# Mutations in a helical minibinder designed against a LysR family regulator

Target, a gammaproteobacterial LysR family transcriptional regulator, possibly a single domain: MRDDLNAIPVFVTVVESGNFASAAAILHVTRSAVGKTIARLEARLGVALFQRTTRRQLLTEEGEQFYLQCREALERIREAEETLPARQR

Starting binder, 69 residues: MFKEIYESFLKLLSKADKKAAKFVVEAYGSVFDIFFNFVSKKGSKESKKEFEKYLNLFEKEAEKVKKSS

Structure prediction before any mutation:
């Protein structure tokens, strides 16, 4: 499997694990790599997903919306993977 | 980001039989629809251009699957 970081799984993992360090451990990458991936995602989208004014890693309103969309998207992909004949039969 | 989604789509599609291919197309169609809503409202110009590129590529492949069924 490729080791490239897809920003969507990284973002979802940060939200669900509660912080960048926990996500980095889960993904087997550094905290710096997680931070760079999130910053790049925010820059590409043109929106801030996490609040900058707090010490906690709290989602913005846009971050909450994107998280729900990312979670749904990943679930749809996971369901598609489960239909593959070589792995399921 | 959208390049990687499209590449993931092609990978799964290459492994699918005819029944699974229809489901893969349906699933990834939903993924693009989900992100279209966000990108159209919130996305940068660069994000919108990348999205449109890969959405068009996805639609071409999806049509091939639909015609083969």
């Amino acid at each position: 499997m490729r080791d490239d970081l897809n920003a969507i799984p990284v973002f979802v993992t940060v939200v669900e694990s509660g912080n960048f360090a926990s996500a980095a451990a889960i993904l087997h990458v550094t905290r710096s790599a997680v931070g760079k991936t999130i910053a790049r995602l925010e820059a590409r989208l043109g929106v801030a997903l996490f609040q900058r004014t707090t010490r906690r890693q709290l989602l913005t309103e846009e971050g909450e919306q994107f998280y729900l969309q990312c979670r749904e998207a990943l679930e749809r992909i996971r369901e598609a993977e489960e239909t593959l004949p070589a792995r399921q039969r | 980001m959208f390049k990687e989604i499209y590449e993931s789509f092609l990978k799964l599609l290459s492994k699918a039989d005819k029944k699974a291919a229809k489901f893969v197309v349906e699933a990834y169609g939903s993924v693009f629809d989900i992100f279209f809503n966000f990108v159209s409202k919130k996305g940068s110009k660069e994000s919108k251009k990348e999205f449109e590129k890969y959405l068009n590529l996805f639609e071409k492949e999806a049509e091939k699957v639909k015609k083969s069924s």

The site is largely helical. Binder helix 2 runs along the target from Thr83, past Ile77 and Phe66, to Val47. Binder helix 1 meets target Ile8, Glu81 and Leu84, and helix 3 reaches target Arg44.

All structures and outcomes here are computed predictions, and no binding has been measured. Each variant carries mutations in the binder and is compared with the incumbent, the best design up to that point.

## Arginine in place of Leu12, phenylalanine in place of Tyr28

Binder Leu12 rests against target Ala80 and Glu81, and Tyr28 against target Ile77. Relative to the starting design, these mutations are likely to be highly detrimental to binding. No reliable complex emerges. A long, charged side chain may fit poorly in the leucine's space, although loss of the tyrosine hydroxyl could also contribute.

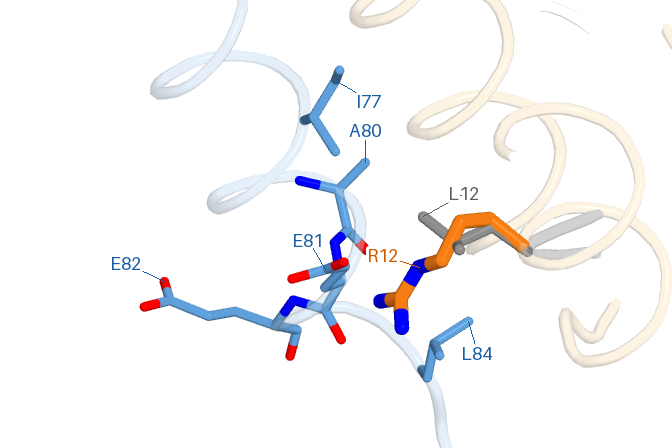
Arginine in place of Leu12, overlaid on the earlier pose near target Ala80 and Glu81, with the old side chain gray, the new one orange and target residues blue. Each close-up shows one of several predicted models, with close polar atoms joined by dashes; some don't hold up in repeat predictions, and the text doesn't count them.

## Arginine in place of Ile5, isoleucine in place of Phe38

Binder Ile5 contacts target Ile8, while Phe38 lies against target Leu45, Val47, Phe66 and Gln69. Interaction is predicted to be strongly disfavoured, and the binder's position becomes uncertain. Both mutations plausibly erode hydrophobic packing, one by adding charge and the other by removing a broad ring.

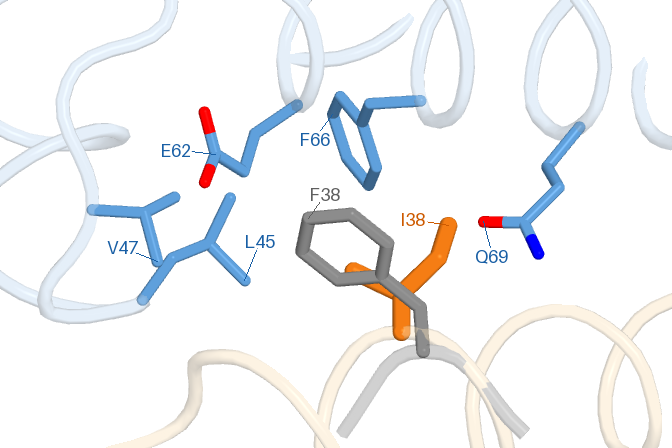
Isoleucine in place of Phe38, overlaid on the earlier pose near target Leu45, Val47 and Phe66.

## Isoleucine in place of Glu4, tryptophan in place of Lys15

Binder Glu4 grazes target Leu5 and Asn6, and Lys15 leans on target Leu84. The variant is predicted to perform worse than the incumbent. Ile4 finds no lasting partner, and Trp15 meets target Gln88 instead of Leu84. Binder Met1 gains target Leu41, but Leu12 loses target Ala80. The bulky indole may disturb the seating of helix 1.

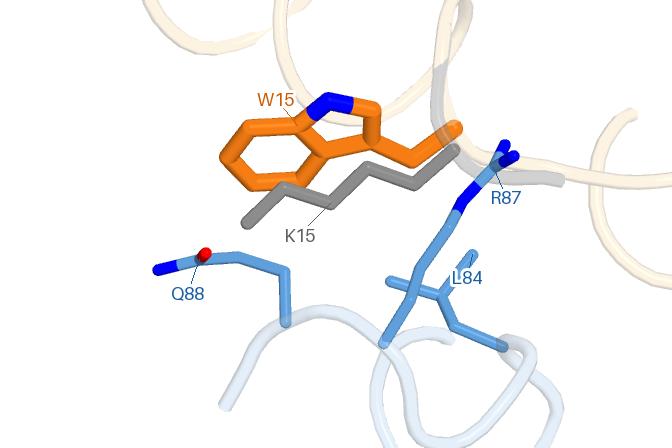
Tryptophan in place of Lys15, with target Leu84, Arg87 and Gln88.

## Arginine in place of Ala16, glutamine in place of Tyr28, methionine in place of Phe38, leucine in place of Lys42

Binder Ala16 skims target Leu84, Tyr28 contacts target Ile77, and Phe38 covers the patch around target Phe66. Lys42 touches target Val47 and forms a salt bridge with target Glu62. This binder is expected to bind far more weakly than the incumbent. It has no dependable pose. Losing the ring at 38 is one possible cause among several.

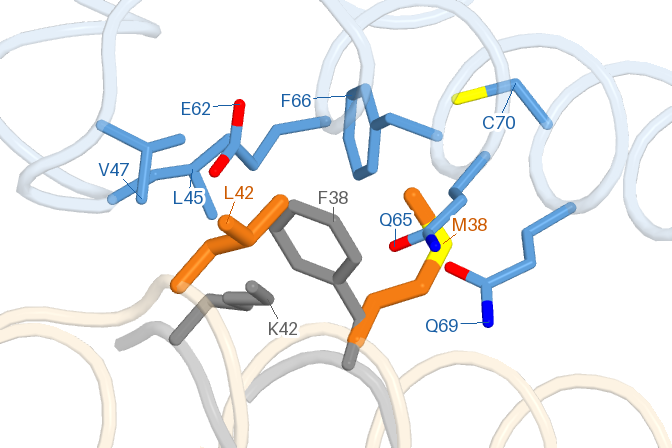
Methionine in place of Phe38 and leucine in place of Lys42, overlaid on the earlier pose near target Val47, Glu62 and Phe66.

## Aspartate in place of Ser8, tryptophan in place of Phe38

Binder Ser8 has no stable partner, and Phe38 sits among target Leu45, Val47, Phe66 and Gln69. The mutations are likely to benefit binding, and this variant becomes the incumbent.

Asp8 hydrogen-bonds to target Asn6. Trp38 contacts target Val47, Glu62, Gln65 and Phe66 and hydrogen-bonds to target Gln69. An indole offers both a wide nonpolar face and an NH donor, which may suit this partly polar patch, though neither mutation is isolated. The pose also shifts, with binder Met1 trading target Ile8 for Ala7, Leu41 and Arg44.

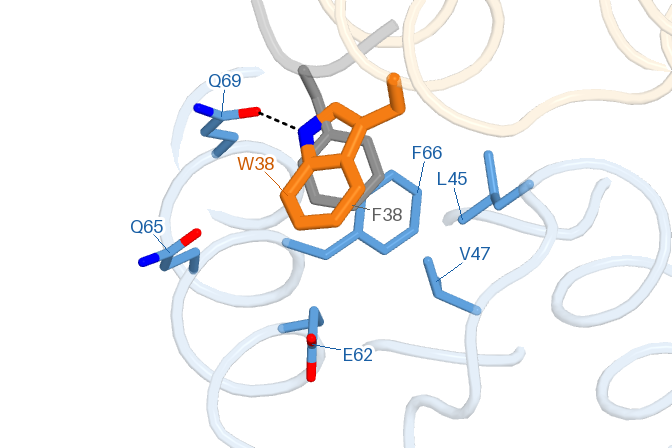
Tryptophan in place of Phe38, with target Val47, Glu62, Gln65, Phe66 and Gln69.

## Lysine in place of Glu4, tyrosine in place of Glu7, isoleucine in place of Leu12, aspartate in place of Glu26

Binder Glu4 now touches target Arg2, Leu5 and the similarly charged Asp4. Glu7 brushes target Arg2, Leu12 meets target Glu81 and Leu84, and Glu26 has no regular contact. Interaction is modelled as heavily disfavoured, with no clear binding arrangement. Any relief of repulsion at position 4 seems outweighed, perhaps by the differently branched side chain at 12.

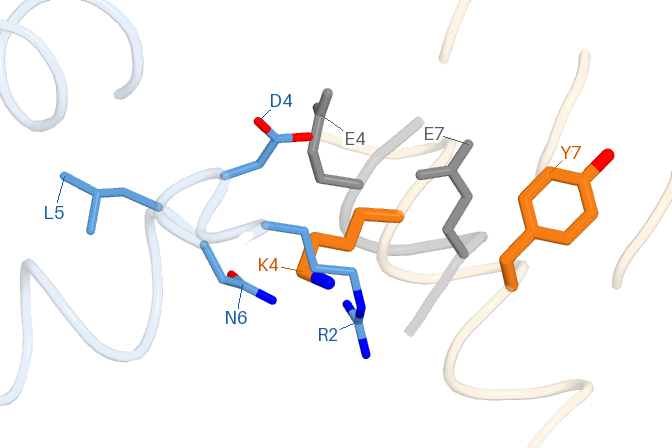
Lysine in place of Glu4 and tyrosine in place of Glu7, with target Arg2, Asp4 and Leu5.

## Alanine in place of Ser14, phenylalanine in place of Tyr28, alanine in place of Ile34, proline in place of Glu50

Binder Ser14 makes no sustained contact, Tyr28 meets target Ile77, and Ile34 lies on target Phe66 and Gln69. Glu50 forms a salt bridge with target Arg44. In the prediction, this variant performs far worse than the incumbent and cannot be placed reliably. Ala34 probably leaves a gap, while Pro50 removes the charge and may distort helix 3.

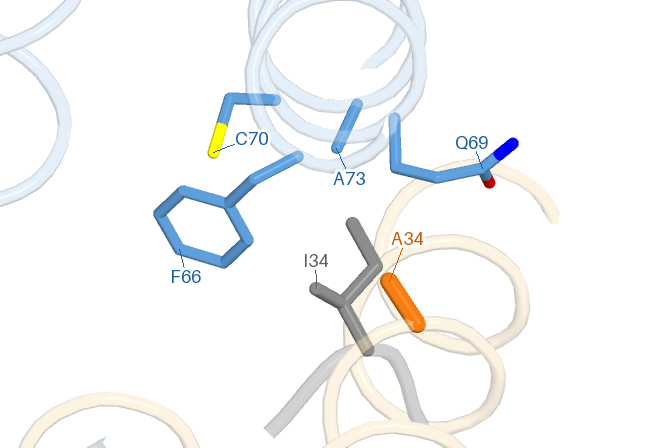
Alanine in place of Ile34, with target Phe66 and Gln69.

## Tyrosine in place of Lys3, tyrosine in place of Asp17, histidine in place of Val31, phenylalanine in place of Trp38

Binder Lys3 has no consistent partner, Asp17 touches target Pro85, and Val31 meets target Ile8. Trp38 covers target Val47 and Phe66 and hydrogen-bonds to target Gln69. Predicted binding is much weaker than the incumbent's, and the pose is unresolved. Phe38 cannot make that hydrogen bond, but the starting design accommodates it, so another change, such as polar His31 beside a hydrophobic partner, probably contributes.

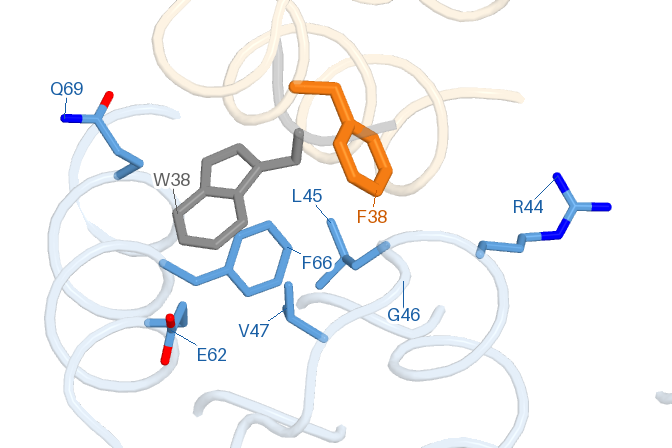
Phenylalanine in place of Trp38, with target Val47, Phe66 and Gln69.

## Serine in place of Ala20, asparagine in place of Phe23

Binder Ala20 contacts target Thr83 and Leu84, and Phe23 contacts target Ala80 and Thr83. These mutations are likely to be beneficial for binding, and both are carried forward. Ser20 keeps the alanine's partners, while Asn23 retains target Ala80 and hydrogen-bonds to target Thr83. A small amide may complement the threonine better than a ring does, although the serine could share the credit.

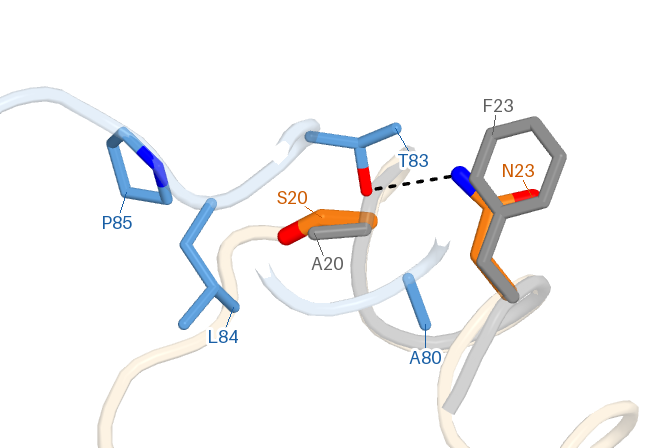
Serine in place of Ala20 and asparagine in place of Phe23, with target Ala80, Thr83 and Leu84.

## Leucine in place of Lys15, leucine in place of Lys22, glutamate in place of Ser30, leucine in place of Phe35

Binder Lys15 rests on target Leu84, Lys22 has no steady partner, and Ser30 hydrogen-bonds to target Arg76. Phe35 reaches target Ile8, Leu41, Leu45 and Phe66. Interaction is predicted to be favoured, and all four mutations enter the incumbent.

Leu15 keeps target Leu84, plausibly a better hydrophobic match, and Leu22 remains unengaged. Glu30 touches target Ala73 but approaches the negative charge of target Glu72. Leu35 retains only target Phe66, and binder Val31 loses target Ile8. These contacts do not readily explain the gain.

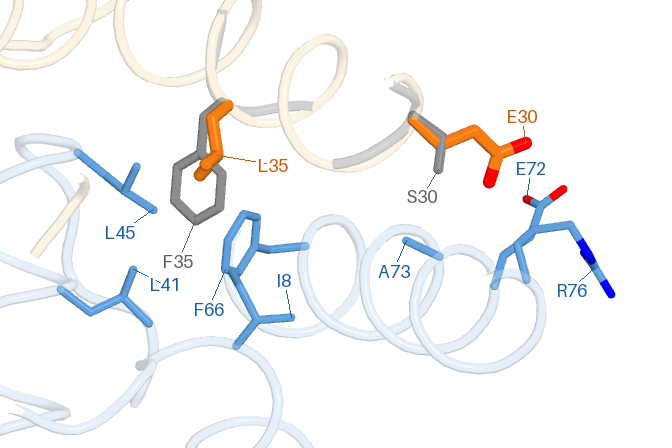
Leucine in place of Phe35 and glutamate in place of Ser30, with target Phe66, Glu72, Ala73 and Arg76.

## Aspartate in place of Glu4, arginine in place of Leu12

Binder Glu4 touches target Leu5 and the like-charged Asp4, and Leu12 contacts target Glu81. The variant is computed to perform far worse than the incumbent. Binder Asp4 only grazes target Leu5 and Asn6. Arg12 touches target Ile77 and forms a salt bridge with target Glu81, and binder Glu30 forms another with target Arg76. However, binder Leu15 leaves target Leu84, suggesting that the new charge pairs do not compensate for loosened packing along helix 1.

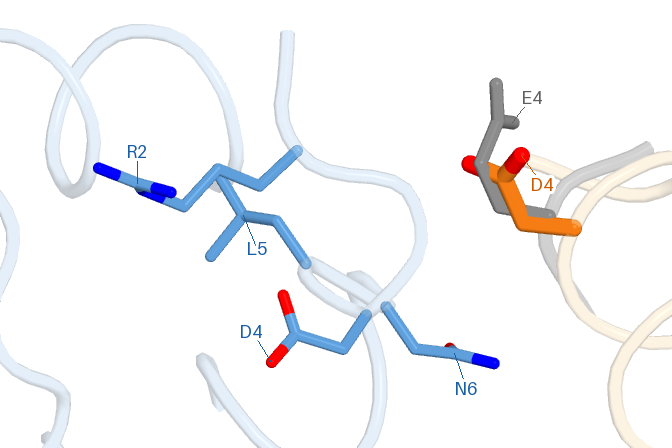
Aspartate in place of Glu4, with target Asp4, Leu5 and Asn6.

## Asparagine in place of Asp17, tyrosine in place of Lys42

Binder Asp17 lies against target Pro85, and Lys42 against target Gly46 and Val47. This binder is predicted to bind about as strongly as the incumbent, which stays. Both new residues keep the same partners, and binder Gly43 adds a backbone hydrogen bond to target Leu45. Neither loop contact appears to depend on charge.

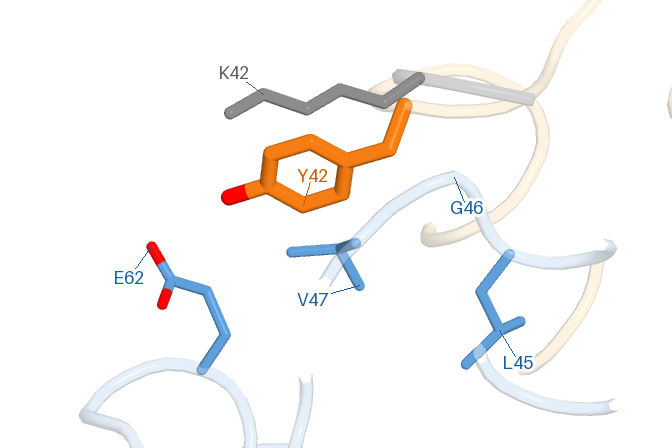
Tyrosine in place of Lys42, with target Gly46 and Val47.

## Asparagine in place of Asp17, leucine in place of Ala27

Binder Asp17 touches target Pro85, and Ala27 sits against target Arg76 and Ile77. The mutations are likely to be very detrimental to binding, and no convincing complex forms. Because the preceding variant tolerates Asn17, suspicion falls on Leu27, which may be too large for the space between the helices.

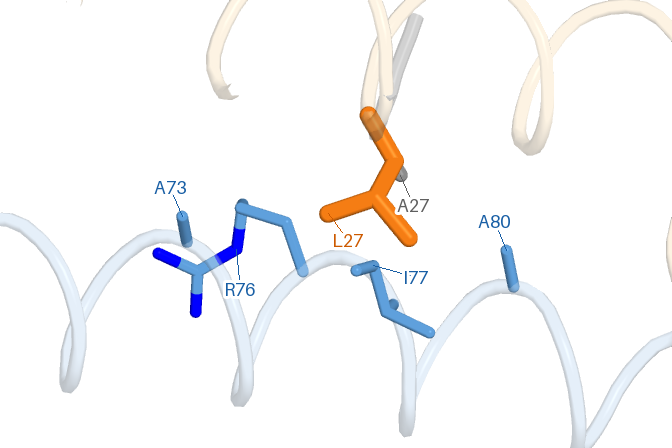
Leucine in place of Ala27, overlaid on the earlier pose near target Arg76 and Ile77.

## Threonine in place of Glu30, aspartate in place of Gly43

Binder Glu30 contacts target Ala73 near Glu72, and Gly43 lightly touches target Arg44 and Leu45. Interaction is expected to be strongly disfavoured. Neither new residue holds a contact, and binder Ser47 loses its packing against target Arg44. The loop may need glycine's flexibility, and β-branched threonine may sit poorly in helix 2.

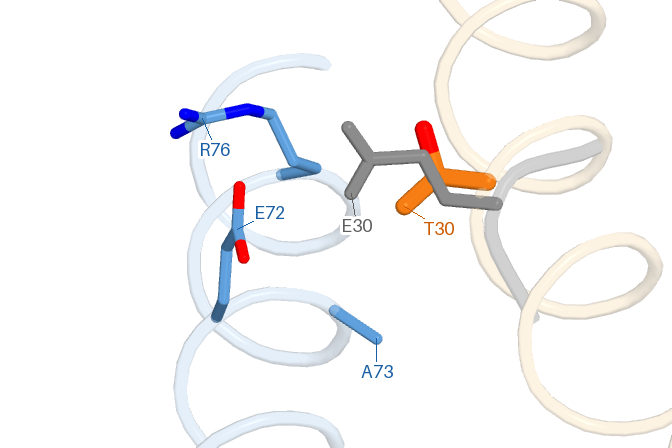
Threonine in place of Glu30, with target Glu72, Ala73 and Arg76.

## Methionine in place of Phe2, leucine in place of Tyr28, asparagine in place of Glu30, aspartate in place of Glu50

Binder Phe2 packs against target Arg44, with which Glu50 forms a salt bridge. Tyr28 meets target Ile77, and Glu30 meets target Ala73. Predicted performance is far below the incumbent's, with no trustworthy pose. Removing a ring and shortening an acid may together weaken the hold on target Arg44, though the other mutations could also matter.

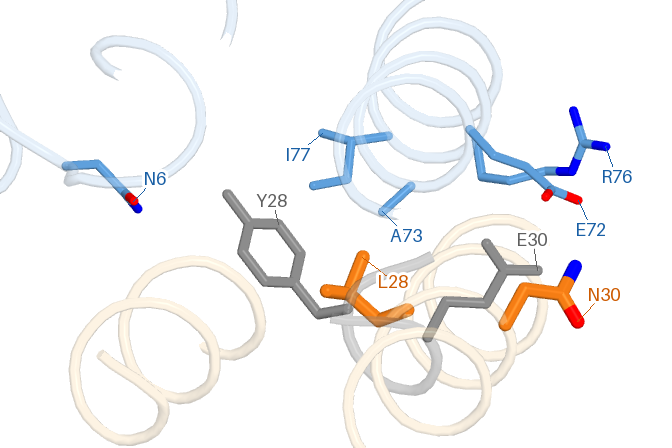
Asparagine in place of Glu30 and leucine in place of Tyr28, with target Glu72, Ala73 and Ile77.

## Phenylalanine in place of Asp8, valine in place of Leu12

Binder Asp8 hydrogen-bonds to target Asn6, and Leu12 contacts target Glu81. This binder is modelled as binding much more weakly than the incumbent. Phe8 touches target Asn6 without the hydrogen bond, and the shorter Val12 scarcely reaches target Glu81 and Leu84. Binder Asn23 and Ser47 also lose their hydrogen bonds. Gains elsewhere, including a salt bridge from binder Glu30 to target Arg76, apparently do not offset these losses.

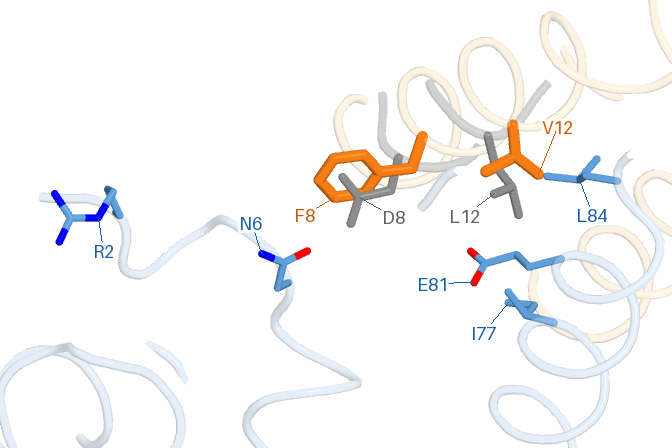
Phenylalanine in place of Asp8 and valine in place of Leu12, with target Asn6, Glu81 and Leu84.

## Arginine in place of Ile5, arginine in place of Tyr28

Binder Ile5 lies against target Ile8, and Tyr28 against target Ile77. These mutations are likely to harm binding severely, and the binder finds no settled position. Each puts a charge against an isoleucine, where shedding water would probably be costly.

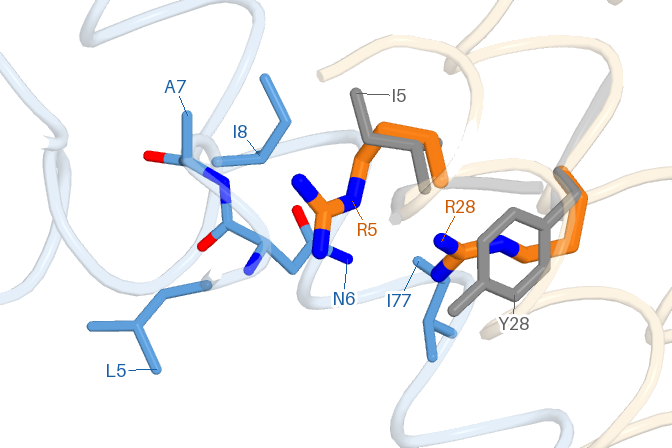
Arginine in place of both Ile5 and Tyr28, overlaid on the earlier pose near target Ile8 and Ile77.

## Glutamine in place of Tyr28, glutamine in place of Glu30

Binder Tyr28 contacts target Ile77, and Glu30 touches target Ala73 close to Glu72. Interaction is predicted to be essentially unaffected, and the incumbent stays. Gln28 only brushes target Ile77, while Gln30 rests on target Arg76 and carries no charge to repel Glu72. A loss and a gain may cancel. Tyr28 thus appears dispensable here, so earlier losses involving it may owe much to the accompanying mutations.

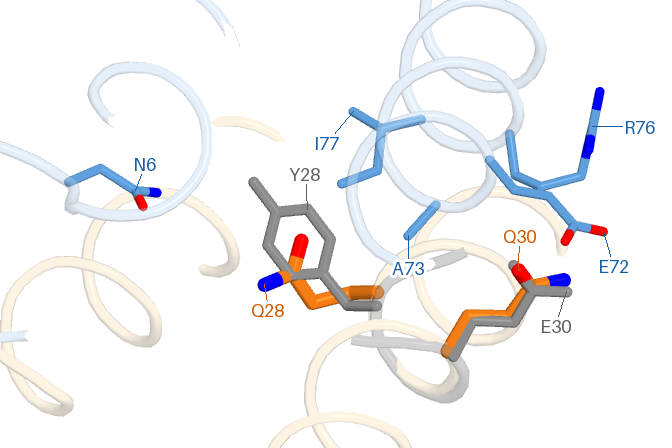
Glutamine in place of both Glu30 and Tyr28, with target Glu72, Arg76 and Ile77.

## The final design

The best design carries Asp8, Leu15, Ser20, Leu22, Asn23, Glu30, Leu35 and Trp38. It is predicted to bind far better than the starting design, with a confidently modelled interface.

Final binder: MFKEIYEDFLKLLSLADKKSALNVVEAYGEVFDILFNWVSKKGSKESKKEFEKYLNLFEKEAEKVKKSS

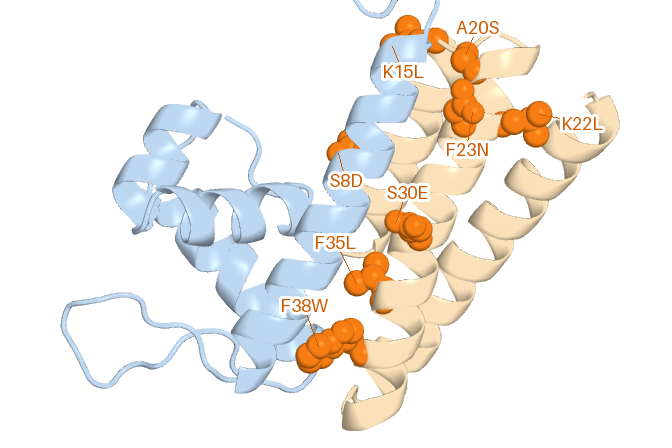
The final complex, with the target pale blue, the binder pale orange and side chains that differ from the start as orange spheres.

## What this target wants from a binder

The predictions favour a close hydrophobic fit along binder helices 1 and 2, although combined mutations leave individual contributions uncertain. Tryptophan at binder position 38 suits target Val47, Phe66 and Gln69, supported by Ile34 and Leu35. Binder Ile5 covers target Ile8, leucines at 12 and 15 meet target Glu81 and Leu84, and a small residue at 27 fits against target Arg76 and Ile77.

The favoured polar pairings are binder Asp8 with target Asn6, binder Asn23 with target Thr83, and binder Ser47 and Glu50 with target Arg44. Binder positions 17, 28, 30 and 42 allow some variation.

The predictions argue against arginine at binder position 5, smaller nonaromatic residues at 38, bulk at 27 and aspartate at 43. Every variant that replaces binder Leu12 fares far worse, even when it gains a salt bridge.